The target is an Ecp2 effector protein domain-containing protein from Diaporthales, possibly just one domain of it.

Target sequence: MHLTSVVMAPVIATLAGTGFTSAMPGPWSVPQEHFEVLSMRQSTPLNPDAVSDVQCLDPEAHIVFHDENAAQLSICNGLSGNDPARKCPGTAPVTIGKRGSALFVLTALSPHSTLVSANINISKLRWDECVRAARAKCPTGSMSGVCVGGATWGGDVAFSLQSTLYVEEL

Starting minibinder: DKKKKKKLLKLLKKIAKAAKKYAEEKGDKRKRILYEMAEIFIKHKKSEEELKAQLRMQALVLKNYPDFKELRKEIKEVLK

The predicted pose of the binder on its target:
Amino acid sequence: MHLTSVVMAPVIATLAGTGFTSAMPGPWSVPQEHFEVLSMRQSTPLNPDAVSDVQCLDPEAHIVFHDENAAQLSICNGLSGNDPARKCPGTAPVTIGKRGSALFVLTALSPHSTLVSANINISKLRWDECVRAARAKCPTGSMSGVCVGGATWGGDVAFSLQSTLYVEEL
Amino acid sequence: DKKKKKKLLKLLKKIAKAAKKYAEEKGDKRKRILYEMAEIFIKHKKSEEELKAQLRMQALVLKNYPDFKELRKEIKEVLK
Repeated sequence: MHLTSVVMAPVIATLAGTGFTSAMPGPWSVPQEHFEVLSMRQSTPLNPDAVSDVQCLDPEAHIVFHDENAAQLSICNGLSGNDPARKCPGTAPVTIGKRGSALFVLTALSPHSTLVSANINISKLRWDECVRAARAKCPTGSMSGVCVGGATWGGDVAFSLQSTLYVEEL
Repeated sequence: DKKKKKKLLKLLKKIAKAAKKYAEEKGDKRKRILYEMAEIFIKHKKSEEELKAQLRMQALVLKNYPDFKELRKEIKEVLK
């Protein structure tokens, strides 16, 4: 029996559903998207092949973990909800997710540089697999990488995660 | 606003051209990915905020490449 069952049990037993985070007031409240990300990760094994070309940029960049998870689900005008297969609509080549200290920028890469423009249609689950795999290589700070798949026409999705707080680090 | 966006586009074009030449000469996959991303932003004329974010990311990826030192300085100045 793995830790997955134990973690799920405390969350379920303590709070009937997701309401406990909505009861906390003020700017220090942990957003619901954070717990949604944690839940997906507990039910899905780490997939190191979900990302390629990971680069750790600034390991000292200040990015609050729950801001990162909320920003992750804020791409494509929001992916949070109870459907892990929810996906970006495949209509834009660029999307941004921004929450607090965290800024994600995603760009669809074409499989053929000359013929078709690709758009982002990555699913919430595939996108999380990609971010998680990148974080396995870059545990802290800003980073960039390429999600394998997630664009139309079989293309990949390049992404970066940056801090909104570190303007001077250039 | 229009003038600032034009400056950002011009800088992104400069870094894309430099990244493309470097990638072709050295076979550097990372520089090729950066060039492709920049071309998409230029082609779709993304907003001032999006252009700033892309330029900041490009500067960070290229932080330790001496050939891009002067271009990174230009980016830092425009992003002030």

All structures and binding outcomes here come from prediction, and none has been measured.

The first step is R30Y+A53M+K76R. Binder R30, in helix 2, hydrogen-bonds to target Q55; A53, in helix 3, makes a backbone hydrogen bond to target Q162; and K76, in helix 4, rests against target L170. In predicted binding, the starting design has a large advantage and remains the current lead. The variant cannot be placed reliably on the target. Crowding by methionine at 53 is one possible cause, but no mutation is tested separately.

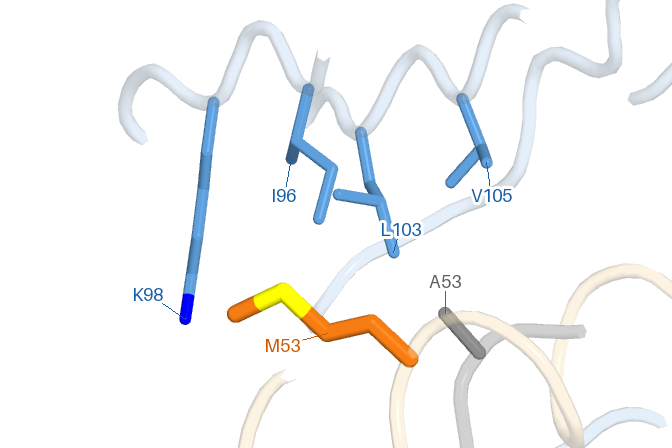
A53M near target I96, K98, L103 and V105, with the old side chain in gray, the new one in orange and target residues in blue. Dashes in these pictures mark polar contacts in a single prediction; the text follows the consensus of the predictions, so the two can differ.

Next, L60R replaces a helix 3 leucine that lies against target L57, E169 and L170. The mutation is predicted to make the binder less sticky toward the target and is dropped. Arginine still reaches both target leucines and adds a hydrogen bond to target Q162, but loses E169. That bond probably does not repay the cost of putting a charge against a hydrophobic patch.

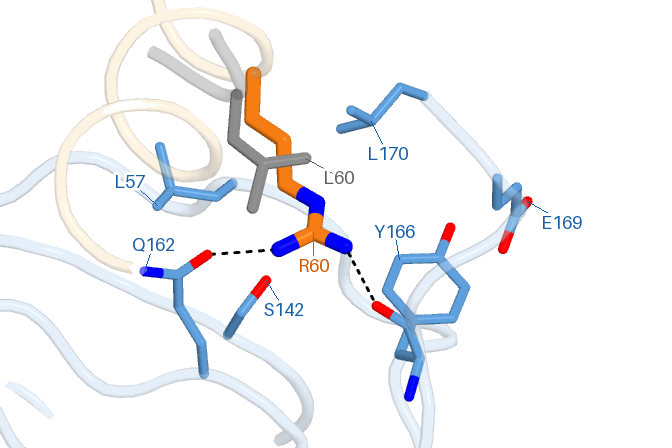
L60R with target L57, Q162, E169 and L170.

A53E+L60A changes the alanine whose backbone bonds to target Q162, along with the same leucine. In silico, the pair should lower affinity sharply, so the lead stays. No dependable binding arrangement emerges. Alanine at 60 would give up hydrophobic surface, and glutamate at 53 would bring bulk and charge close to the target's strands; either could be responsible.

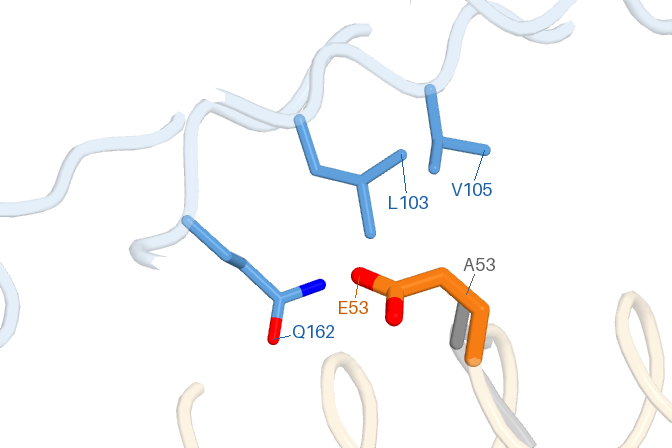
A53E near target L103, V105 and Q162, with the variant laid onto the earlier design's pose.

I40V shortens a helix 2 side chain that touches target P93 and T107. Against the current lead, predicted binding favors the variant, which takes over. Valine keeps both partners with one carbon fewer. The contacts alone do not explain the gain, though a smaller branched side chain may fit a tight space more comfortably.

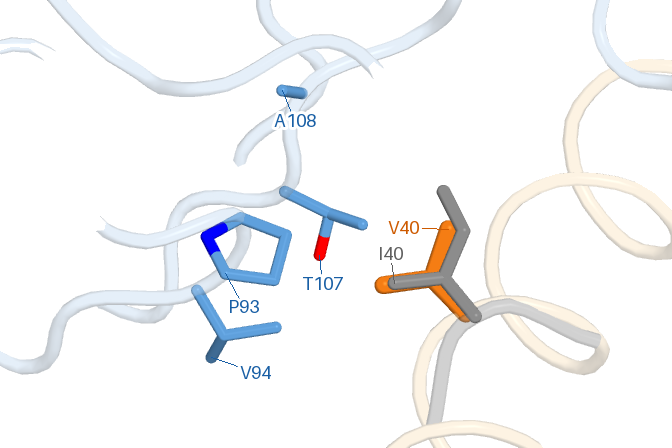
I40V with target P93, V94, T107 and A108.

K76E reverses the charge of the helix 4 lysine beside target L170. The modelled binder becomes less sticky, and the mutation is not kept. Glutamate makes no lasting contact with the target. L170 ends the target chain just after E168 and E169, so this acidic tail likely suits a positive neighbor better than a negative one.

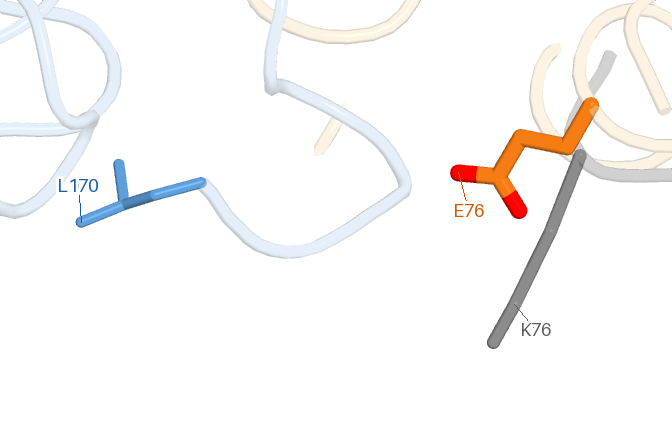
K76E beside target L170.

The next step is R30H+E50F+V61L. Binder R30 hydrogen-bonds to target Q55, while in helix 3, E50 lies against target I96 and V61 against Q55. In silico, the set should greatly reduce affinity, and the lead is unchanged. H30 keeps the hydrogen bond and also touches target D53, F50 spreads across target V94, T95 and I96, and L61 adds target L57. These broader contacts do not account for the loss, although extra bulk at 50 or 61 might hinder the helices from settling.

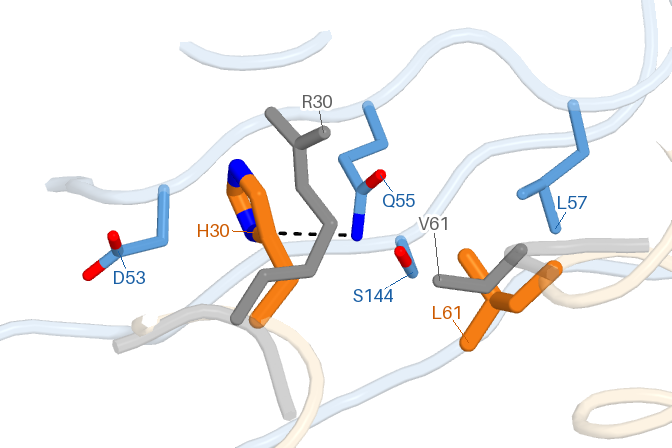
V61L and R30H with target D53, Q55, L57 and S144.

V40L enlarges the binder valine that meets target P93 and T107. The computed binding comparison goes to the current lead by a wide margin, so valine stays. Leucine keeps T107 but loses P93, and elsewhere binder I33 loses target V146. Since isoleucine has the same size and reaches both P93 and T107, shape seems to matter: branching next to the backbone may fit here, while branching farther out may displace helix 2.

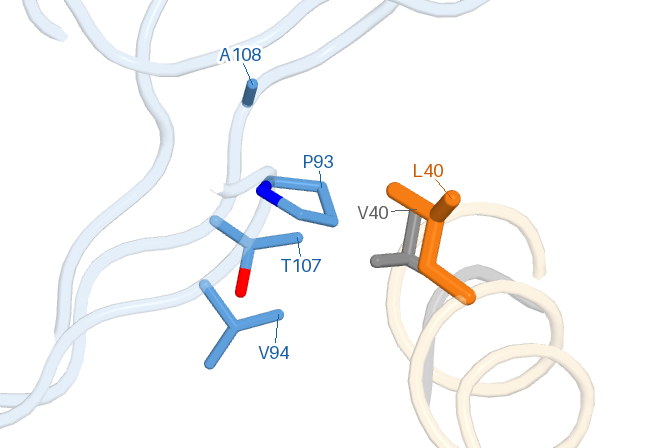
V40L with target P93, V94, T107 and A108.

V40M+M57Q+I75F alters that valine again, together with binder M57 in helix 3, which touches target S160, and I75 in helix 4, which has no regular target partner. The combination is expected to make the binder much less sticky and is discarded. The prediction does not settle on a bound arrangement. A long methionine at 40 would fit the idea of limited room there, but the other mutations could contribute as well.

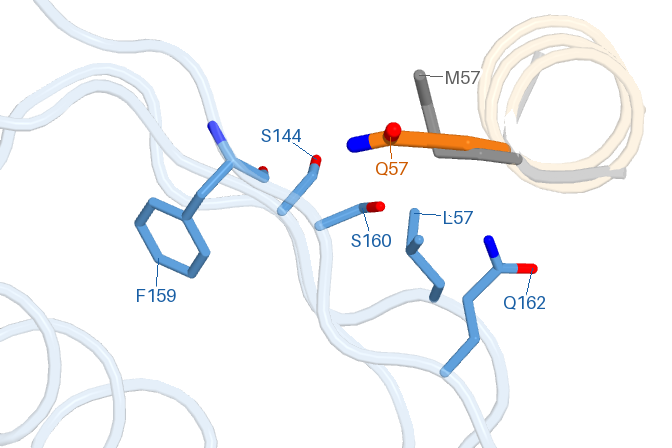
M57Q near target L57, S144, S160 and Q162, with the variant laid onto the earlier design's pose.

M57H changes only the binder methionine that sits against target S160. In silico, it should lower affinity, so the lead holds. Histidine touches target S144 as well as S160. Despite that added contact, a rigid, polar ring may follow the strand surface less well than flexible methionine.

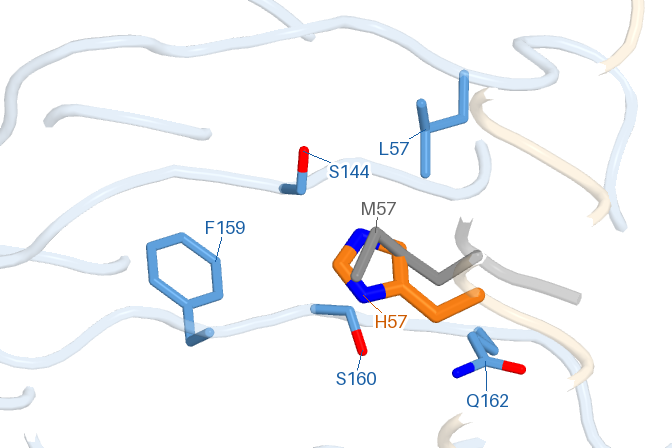
M57H with target L57, S144, F159, S160 and Q162.

M37Q+L60K replaces binder M37, in helix 2 against target T107 and A158, and L60, against target L57 and L170. For predicted binding, the advantage goes to the current lead, and neither mutation is carried forward. Q37 keeps the methionine's partners. K60 keeps both leucines, reaches target E168 and hydrogen-bonds to target Q162. The resemblance to L60R suggests a cost for charge at 60, though this pair cannot establish it.

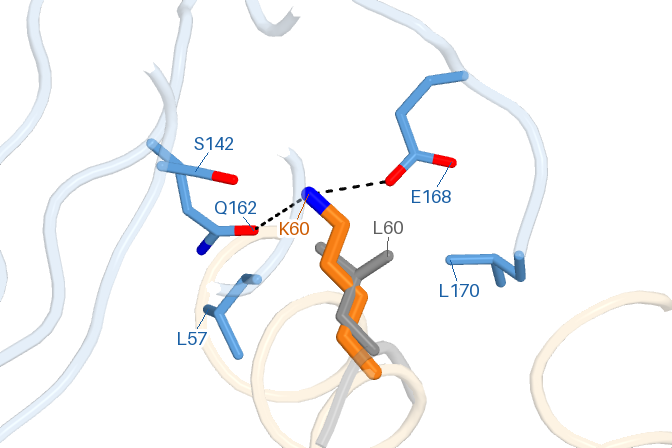
L60K with target L57, Q162, E168 and L170.

In E36K+K43N+E50I, the outgoing binder residues are E36, which grazes target L109 and S113 from helix 2; K43, in the same helix, which hydrogen-bonds to target S117; and E50, against target I96. The set is predicted to leave the binder far less sticky and is dropped. K36 only brushes target L109 and S110, N43 is out of regular contact, and I50 still meets I96. The lost hydrogen bond, the charge reversal and the branched bulk at 50 are all candidate causes.

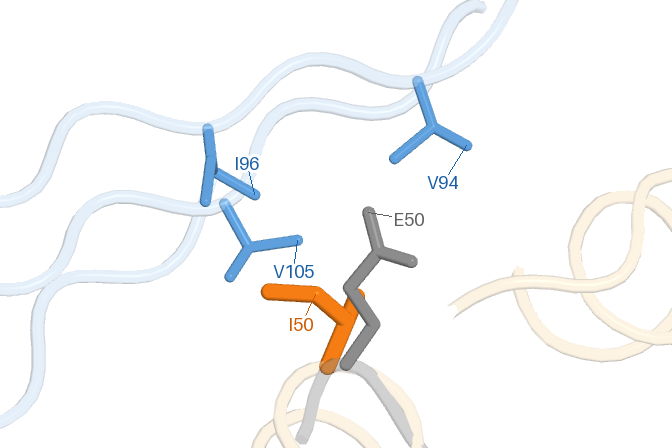
E50I with target V94, I96 and V105.

K2E+E50A pairs a change in helix 1, where K2 makes no sustained target contact, with another at the glutamate beside target I96. In silico, this should raise affinity, and the variant becomes the current lead. E2 stays off the interface, and A50 touches I96 only lightly. Binder R32 gains a hydrogen bond to target S52, a salt bridge to target D53 and contact with target L109, while binder K29 and I33 let go of D53. Alanine may help by removing a charge from a hydrophobic surface, and E2 may ease repulsion in the lysine-rich first helix, but their effects cannot be separated.

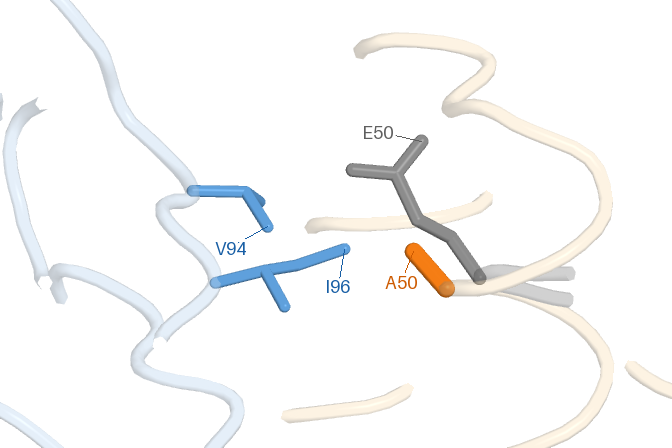
E50A with target V94 and I96.

K29R+R30T+M37Q falls entirely in helix 2. Binder K29 now has no consistent target partner, R30 hydrogen-bonds to target Q55, and M37 touches target T107, A158 and F159. Compared with the current lead, the variant has the advantage in predicted binding and replaces it. R29 forms a salt bridge with target D53, T30 merely skims Q55, and Q37 keeps T107 and A158. Binder R32 gives up its contacts from the previous step, while I33 regains target D53 and V146 and L60 reaches target E168. Helix 2 may sit better with R29 holding D53, though the credit belongs to the set. Glutamine at 37 is at least tolerated in this company.

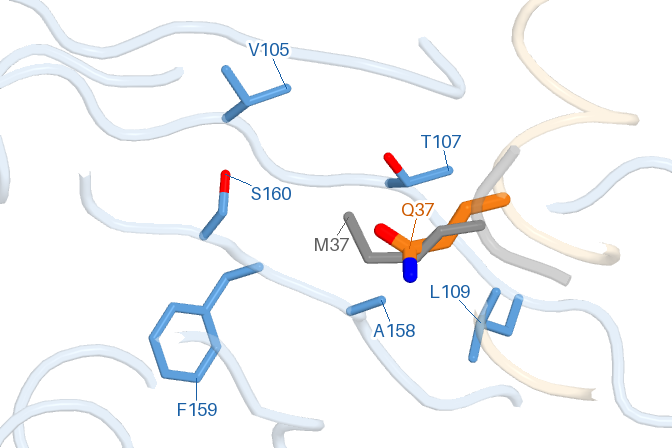
M37Q with target T107, L109, A158 and F159.

L60K+V61I changes neighbors in helix 3: L60 lies against target L57, E168 and L170, and V61 makes faint contact with target L57 and S144. The pair is expected to reduce stickiness and is not kept. K60 has the same partners as leucine, I61 sits against target Q55 and L57, and binder F41 loses target T107. Lysine may again be a poor match for the target's leucines, or the larger residue at 61 may shift the fit.

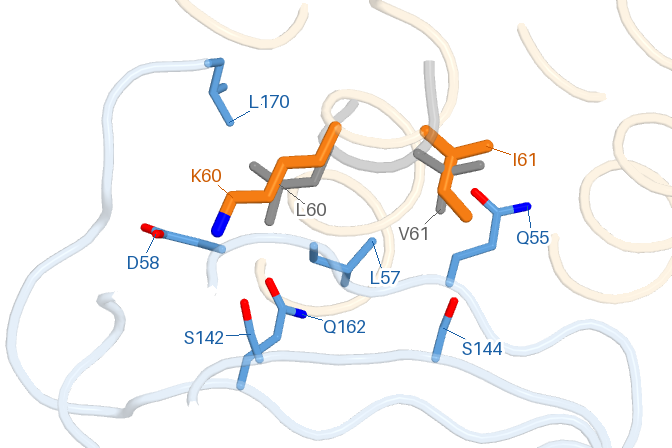
L60K and V61I with target Q55, L57, S144, Q162 and L170.

E36Q+L60K+F68L involves binder E36, which skims target L109 and S113; L60, with the same partners as before; and F68, a loop residue without a stable target contact. In silico, the set should lower affinity, so the lead stands. Q36 meets L109 and hydrogen-bonds to the backbone of target S110, K60 retains only target L57, and L68 stays off the interface. Binder V61 gains target Q55, but F41 loses target T107 and R56 loses target Q162. A weaker hold on the target's tail is a plausible reason, although L60K is never tested alone.

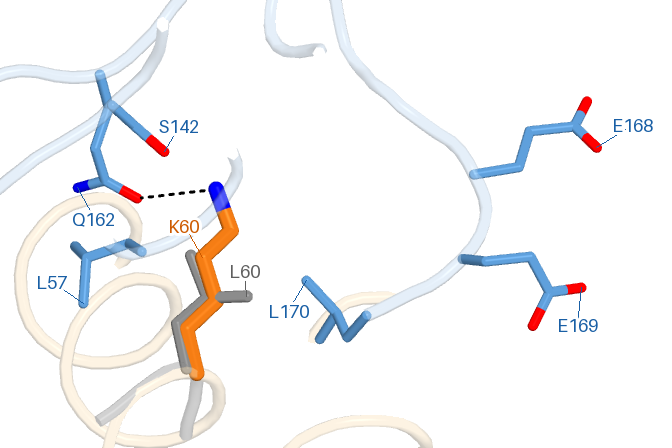
L60K with target L57, Q162, E168, E169 and L170.

The best design overall carries K2E+K29R+R30T+M37Q+I40V+E50A. It is predicted to bind far better than the starting design, with a confidently modelled interface.

Final sequence: DEKKKKKLLKLLKKIAKAAKKYAEEKGDRTKRILYEQAEVFIKHKKSEEALKAQLRMQALVLKNYPDFKELRKEIKEVLK

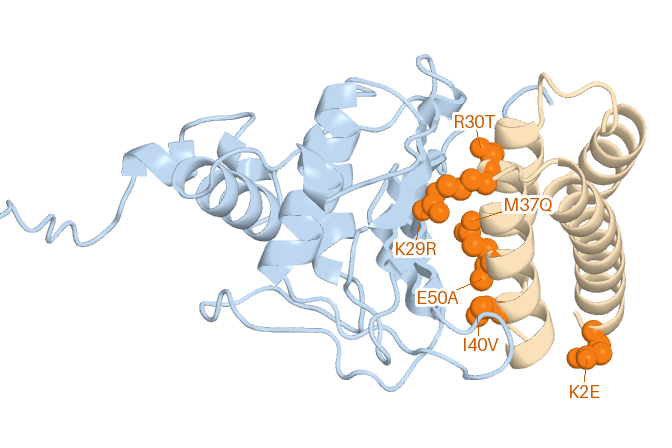
The whole final complex, with the target in pale blue, the binder in pale orange and side chains that differ from the start as orange spheres.

For this target, the predictions favor helices 2 and 3 lying across its strands with compact side chains at the close approaches. The clearest preferences, each backed by single mutations, are valine at binder position 40 against target P93 and T107, methionine over histidine at 57 against target S144 and S160, leucine over arginine at 60 against target L57 and L170, and lysine over glutamate at 76 beside the acidic tail.

Evidence from combined mutations supports alanine at binder positions 50 and 53, by target I96 and Q162, arginine at 29 for the salt bridge to target D53, a small threonine at 30, and glutamine at 37 over target T107 and A158. Binder positions that are never varied complete the modelled interface: hydrophobic I33 and F41 cover target V146 and V94, H44 meets target P93, K46 meets V94, E49 forms a salt bridge with target K98, and R56 lies against Q162.

The predictions argue against larger side chains at 40, a positive charge at 60 and a negative one at 76, and more tentatively against bulk at 50, 53 and 61. Extra contacts or hydrogen bonds alone are a poor guide, since several variants gain them and are still predicted to bind less well.